A minibinder against the Latilactobacillus head-tail connector protein

The binder covered a mostly helical surface of the head-tail connector protein from Latilactobacillus, where hydrophobic side chains lay among charged ones, with loops at the margins.

Target sequence: MADERIAEILETVKMNLRIDWKDDDGLIKHKIKRSFKYFETITGATLDFDDDSAELELLLERVRYDWNNALDDFEVNFKREIFALIMTKAVEAEPNGED

Starting design, a minibinder of 94 residues: DERRERAIDLLRRVARLRRFRDLREALEAAVPLLERPSPDPELVAEVKRRAAEVRAARPDAGTAHRIIIEGLIDLAEAGGEEREKIVALLARSR

Here is the predicted structure of the unmutated complex.
Amino acid sequence: MADERIAEILETVKMNLRIDWKDDDGLIKHKIKRSFKYFETITGATLDFDDDSAELELLLERVRYDWNNALDDFEVNFKREIFALIMTKAVEAEPNGED
Amino acid sequence: DERRERAIDLLRRVARLRRFRDLREALEAAVPLLERPSPDPELVAEVKRRAAEVRAARPDAGTAHRIIIEGLIDLAEAGGEEREKIVALLARSR
């Protein structure tokens, strides 16, 4: 994901969370990048995260859960949305332990 | 009919599948048929059976596998408003 896009997402996250200080920008960017990797890992796909996309909505929610120290609850609360994303975005299966 | 038989055949093998690609192939065949307004009862029954077998065979499965299996069962079992929510999420994500 390009640095310019991460900066746009950072501003959206800060707006949604009512954060108006800059001291946590690095931390929030790190959470954004972690969530980006999370969704690409579970789908096995490269995702666009366009402004109106389902994957962007889910990323913003995951970052909010991470910010609120509630990340353990994210998958339970959004399992249907994550299932739908996996089913519609899968490209290539990754090897996951050889049989 | 041909798509249905292929989906059922792939699902019958799901319990022994260890690779994500094989599971994905079965899901790609089954999910669109389950999204139909009145999905074939035989397909629904097979999805439920094979998903339960995979869950039992892979209790330590990673996050993606667990979400996929539980989601399949959810879609196969859901009725009415709950089913419509799942179908809408699939459309939203496309």

All structures here were computed, and each gain or loss in binding reflects a model's assessment of the predicted interface rather than a measurement. Each variant was made from the working design, meaning the best design up to that point, and compared with it.

Relative to the starting design, R21Q in binder helix 2 was predicted to disfavor complex formation. The arginine had rested against target A93, whereas the glutamine kept no lasting contact. The shorter side chain probably could not span the gap, and the change was dropped.

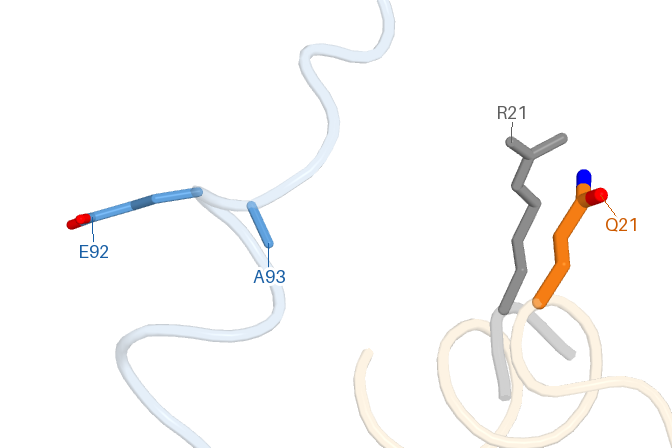
R21Q near target E92 and A93, with the old side chain in gray, the new one in orange and target residues in blue. Here and below, any dashes link polar atoms that lie close in one sampled model; the text counts only contacts that most of the models share.

With R18L/D74E/L89A/L90Q in place, the modelled engagement of the target was far worse. Binder D74 had formed a salt bridge with target R80, L89 had lain against target R80 and E81, and L90 against target A84 and M87. Binder R18 had no regular partner. The variant could not be placed reliably, so its new contacts were unknown. Trimming one leucine and making the other polar plausibly removed useful hydrophobic surface, but no single change could be blamed.

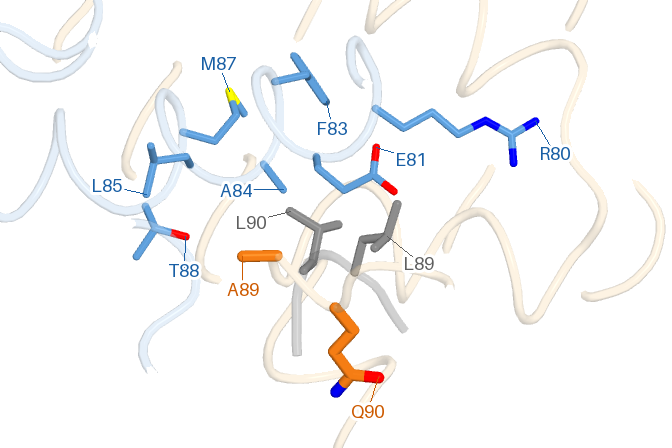
L89A and L90Q beside target R80, E81, A84 and M87.

With R24N/R66Y, the prediction was that the binder might well hold the target less avidly. In helix 2, R24 had leaned on target A90 and V91 and hydrogen-bonded to the V91 backbone, while asparagine only grazed A90. In helix 4, tyrosine gave up the salt bridge from R66 to target E75 and found nothing in its place. Binder L90 also lost contact with target M87. Either arginine could have accounted for the decline.

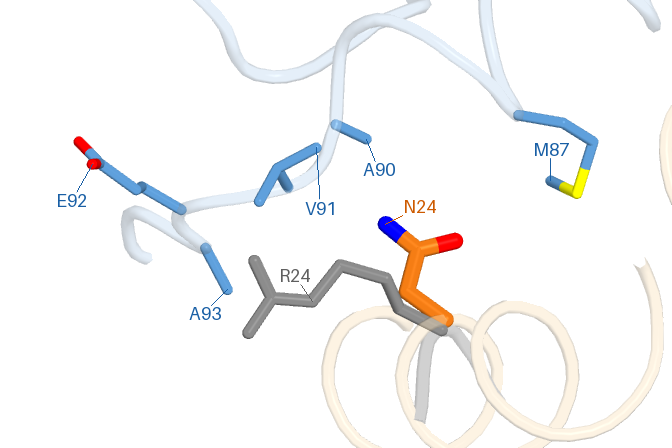
R24N with target M87, A90 and V91.

By the model's reckoning, the D74G/I86Q variant was a much weaker binder than the working design. Both original residues had met target R80, D74 from helix 4 by charge and I86 from helix 5 by packing. No dependable complex emerged. Losing both contacts was a likely cause, though glycine can also destabilize a helix.

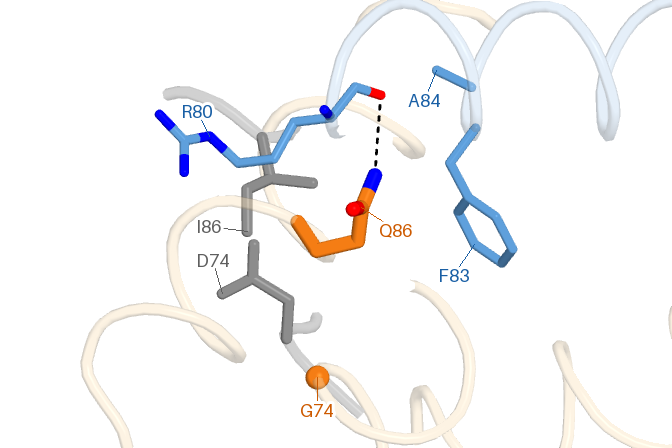
I86Q and D74G around target R80, F83 and A84.

For binding the target, R66L made the binder inferior to the working design in the prediction. Leucine could not replace the salt bridge to target E75 and made no other persistent contact. Since this change stood alone, it suggested that the charge pair was useful in the starting arrangement, in keeping with the earlier variant that carried tyrosine there.

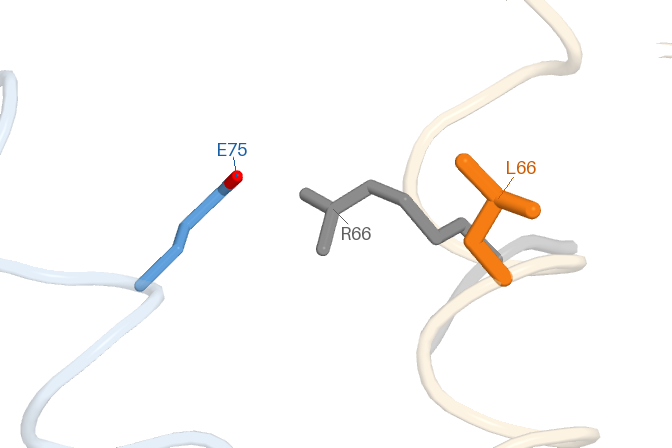
R66L opposite target E75.

L72F/L90N was expected to lower affinity sharply. Binder L72 in helix 4 had only brushed target F83, while L90 in helix 5 had covered target A84 and M87. The model found no convincing placement for the variant. Asparagine suits such a nonpolar patch poorly, although the bulkier phenylalanine may have contributed too.

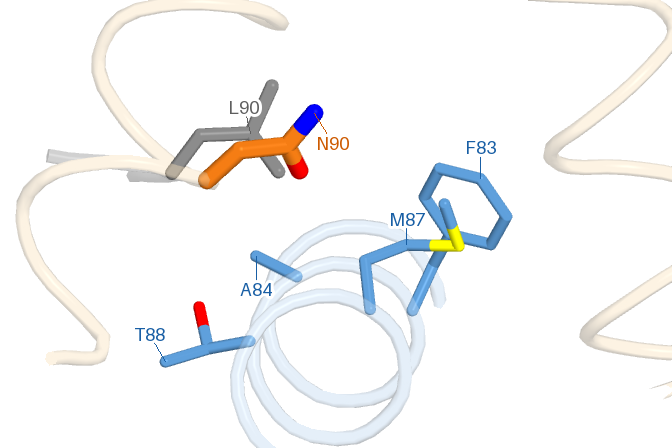
L90N against target F83, A84, M87 and T88.

Compared with the working design, E82R/I86Q was computed to disfavor complex formation strongly. Binder E82 had paired with the charge of target R80, and binder I86 had packed against the same arginine. The new arrangement was too uncertain to read. Reversing the charge would put two positive groups close together, a reasonable explanation that could not be separated from the effect of the glutamine.

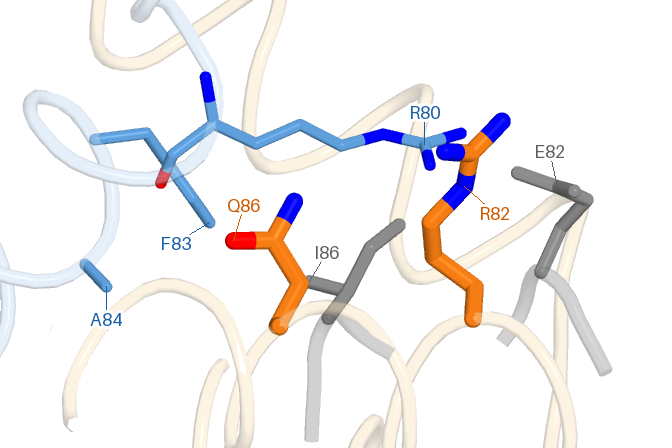
I86Q and E82R near target R80, F83 and A84, with the variant laid onto the earlier design's pose.

With G71K alone, the target was engaged far less well in the model, and no trustworthy binding arrangement remained. This glycine in helix 4 had made only glancing contact with target F83. Its value probably lay in taking up little room, letting the helix approach a surface where a lysine would be crowded and close to the positive target residues K79 and R80.

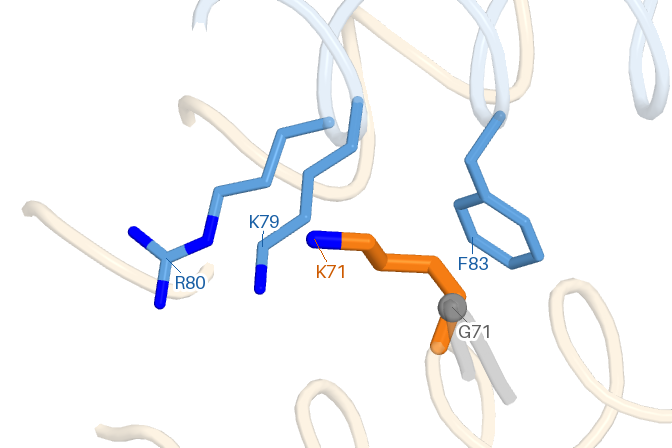
G71K near target K79, R80 and F83, with the variant superimposed on the earlier design's pose.

With R16M/F20A/L89F/L90I, the binder was predicted to bind less avidly. Position 16 made no stable contact before or after, and alanine lost the contact of F20 with target A93. Binder F89 kept target R80 and E81 and added A84, while I90 kept M87 but lost A84. The binder shifted, bringing its L10 onto target M87, T88 and V91, taking its L27 and V31 off M87, and breaking the hydrogen bond from its R92 to the backbone of target D52. The new packing apparently did not repay the losses.

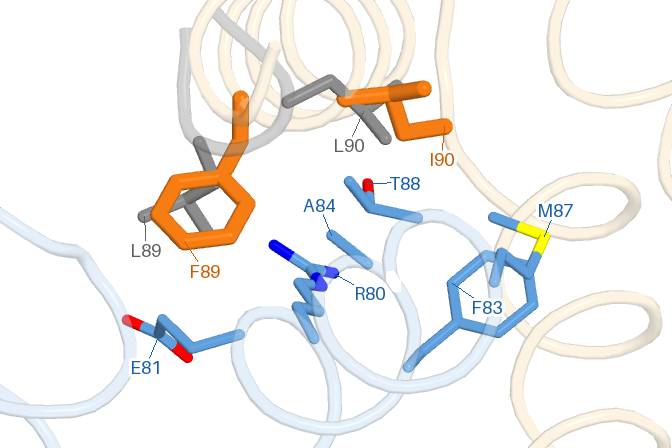
L89F and L90I along target R80, E81, A84 and M87.

The model judged the E28F/R94D variant a far weaker binder. Neither residue at binder position 28 held on to the target. At the binder's C terminus, aspartate lost the contact of R94 with target T88, and neighboring S93 lost its packing with target A84 and its backbone hydrogen bond to K89. Binder F20 and L27 gained contacts with target T43 and F83, respectively. A loosened tail may have mattered, but the contacts did not fully explain so large a drop.

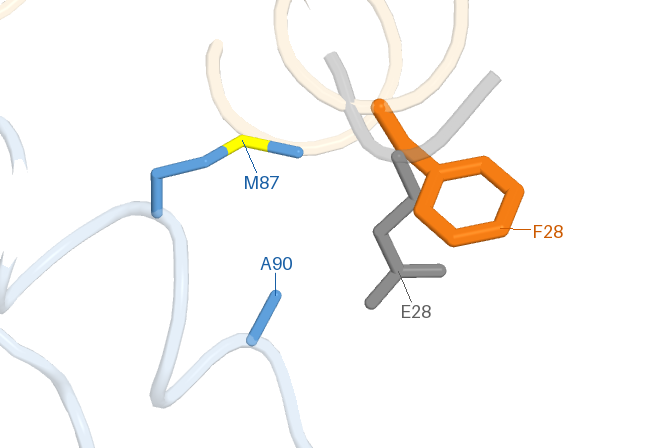
E28F with target M87 and A90.

In predicted binding, R18Y/R66Y/D74W/L90Y left the binder much inferior to the working design. Aromatic rings replaced the unengaged R18, the salt-bridge partners of target E75 and R80, and the leucine over target A84 and M87. The complex could not be modelled with confidence. Lost charge pairing and added bulk were both plausible causes, and the starting sequence remained the working design.

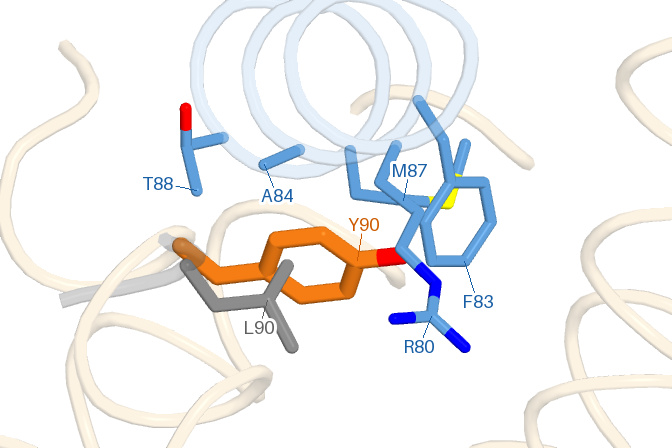
L90Y near target F83, A84 and M87, with the variant laid onto the earlier design's pose.

I86V in binder helix 5 was expected to raise affinity for the target. Valine, one carbon smaller, kept the contact with target R80 and also met F83. The binder settled differently: L10 and L11 in helix 1 reached target M87, and L10 also reached V91, while binder L27 and V31 left M87 and A64 left target I42. The gain may have come from this reseating as a whole, since recruiting L10 had not been enough in an earlier variant. I86V was carried into the working design.

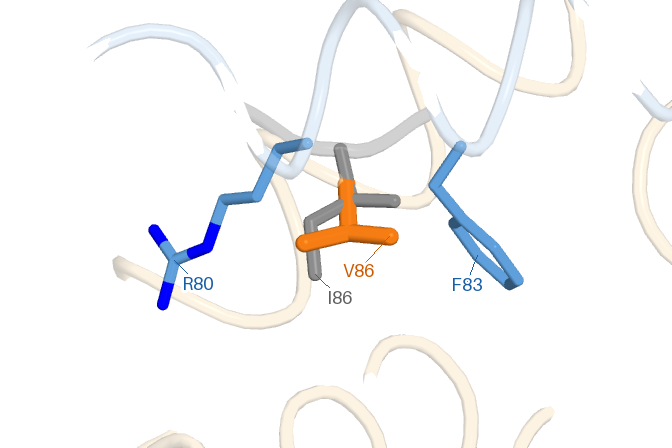
I86V beside target R80 and F83.

Relative to this new working design, R24N/G71W/L72W/R92N was predicted to disfavor complex formation heavily. Binder R24 no longer had a steady partner, but G71 lightly touched target F83, L72 packed against it, and R92 formed a salt bridge with target E57. The variant had no reliable position on the target. Two tryptophans probably overfilled the space near F83, which would agree with G71K, although the lost salt bridge could also have counted.

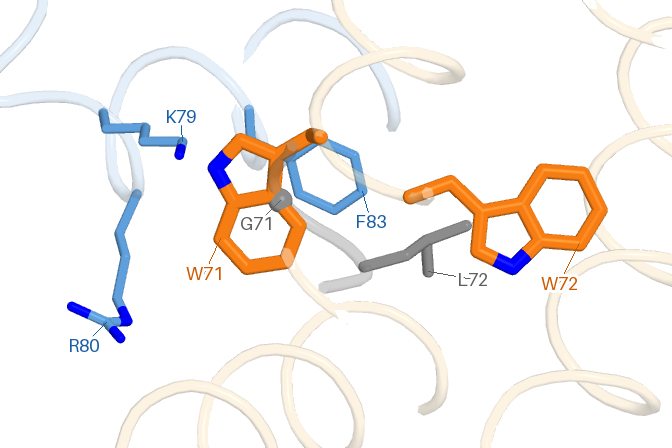
G71W and L72W facing target K79, R80 and F83.

With L17W in place, computed engagement of the target was much poorer. The leucine, in the loop after helix 1, had lain against target A90, V91 and G97, whereas tryptophan made no sustained contact. The binder moved, pulling its L10 and L11 off target M87 and L10 off V91. Binder E70 gained a salt bridge with target K79, but K85 came up against the like charge of target R80. The ring seemed too large for the leucine's place.

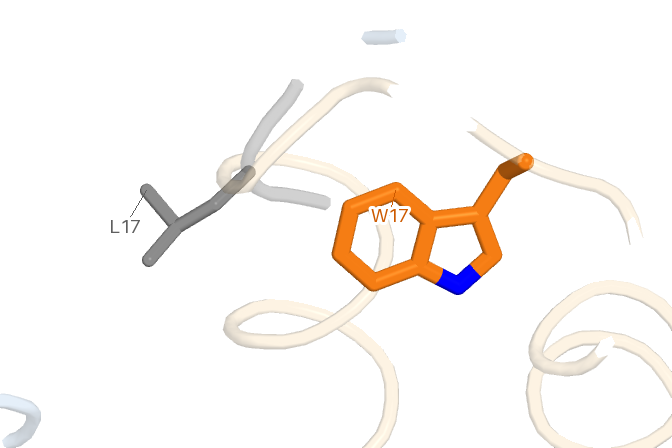
L17W with the old binder laid onto the new pose and no target residue near enough to be drawn.

With F20Y/I67T, the model indicated that the binder might well bind more avidly. Loop position 20 just skimmed target A90 with either ring. In helix 4, threonine retained target F83 and I86 but let go of I82. Elsewhere, binder R18 gained a hydrogen bond to the backbone of target E98, L27 returned to target M87, and E82 packed against target R80. Binder R19 lost a hydrogen bond to the backbone of target T43, and L72 left target F83. The benefit looked indirect and could not be assigned to one change. Both joined the working design.

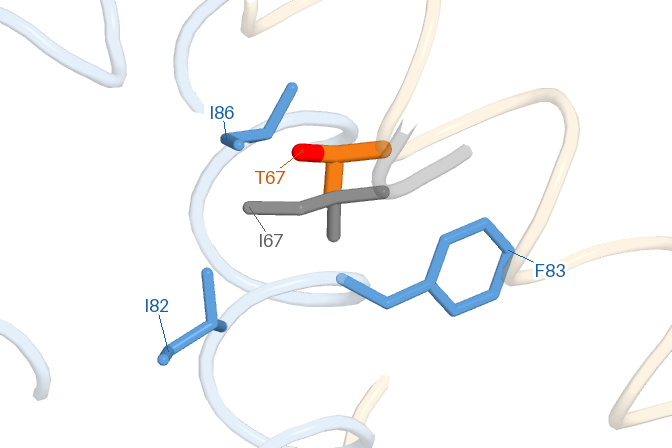
I67T against target I82, F83 and I86.

By the model's estimate, the R18D/A64R/T67S/V86I variant was a stronger binder than the working design. Binder A64 had scarcely reached target I42 and I86, but arginine packed against both and against T43, presumably using its long aliphatic stem. Serine at 67 touched the target only lightly, and isoleucine at 86 kept the valine's contacts with target R80 and F83. Aspartate at 18 gave up contacts with target G97 and E98 and merely grazed D99. Binder R94 gained a backbone hydrogen bond with target A54, while L11 lost target M87 and R16 lost target E98. The packing of R64 was an attractive explanation, though it was not tested alone. All four changes were kept, so valine at 86 was dispensable in this setting.

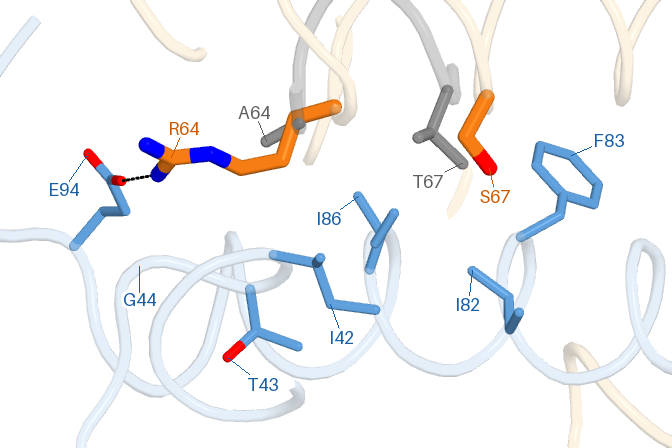
A64R and T67S among target I42, T43, I82, F83 and I86.

In terms of modelled binding, V14W/R19N made the binder far inferior to the working design. Binder V14 in helix 1 had packed against target M87, and loop residue R19 had formed a salt bridge with target E94. Neither replacement held a contact. The binder shifted and its L10 lost target M87, T88 and V91, although its E28, L72 and S93 picked up target V91, F83 and A84, respectively. Tryptophan may have pushed helix 1 away, with the missing charge pair adding to the cost. The variant was set aside.

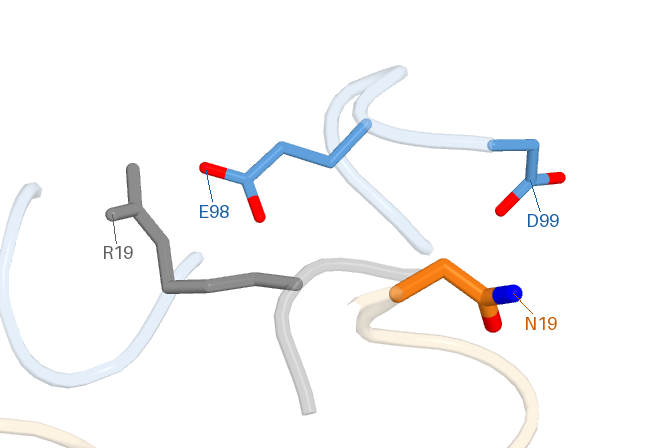
R19N near target E98 and D99, with the old binder laid onto the new pose.

The best design overall was the R18D/A64R/T67S/V86I variant, which was predicted to bind far better than the start and had a confidently modelled interface. Because position 86 had returned to isoleucine, its net changes were R18D/F20Y/A64R/I67S.

Final sequence: DERRERAIDLLRRVARLDRYRDLREALEAAVPLLERPSPDPELVAEVKRRAAEVRAARPDAGTRHRSIIEGLIDLAEAGGEEREKIVALLARSR

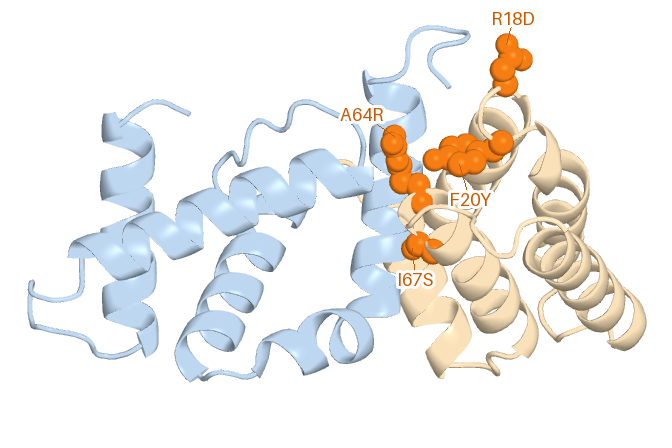
The whole final complex, with the target in pale blue, the binder in pale orange and side chains that differ from the start as orange spheres.

Taken together, the predictions favored a binder that covered the target helix bearing F83, A84, I86, M87 and V91 with medium-sized aliphatic side chains. Binder L10, V14, L27, I68 and L90 surrounded target M87, with L17 on target A90 and L89 on target R80 and E81. Binder position 86 accepted isoleucine or valine. The improved designs also carried a small polar residue at 67, and the best had a long side chain at 64 reaching target I42 and T43, though neither change was tested alone. Around this patch, the favored design paired opposite charges: binder D74 and E82 with target R80, binder R92 with target E57, and binder R19 with target E94. Arginines at binder 21 and 66 were also preferred to the replacements tried in the starting arrangement.

The predictions went against large residues in place of binder G71 and against tryptophan at 17. On the less direct evidence of combined changes, they also disfavored tryptophan at 14, polar side chains at 86 or 90, and removal of the acidic partners of target R80.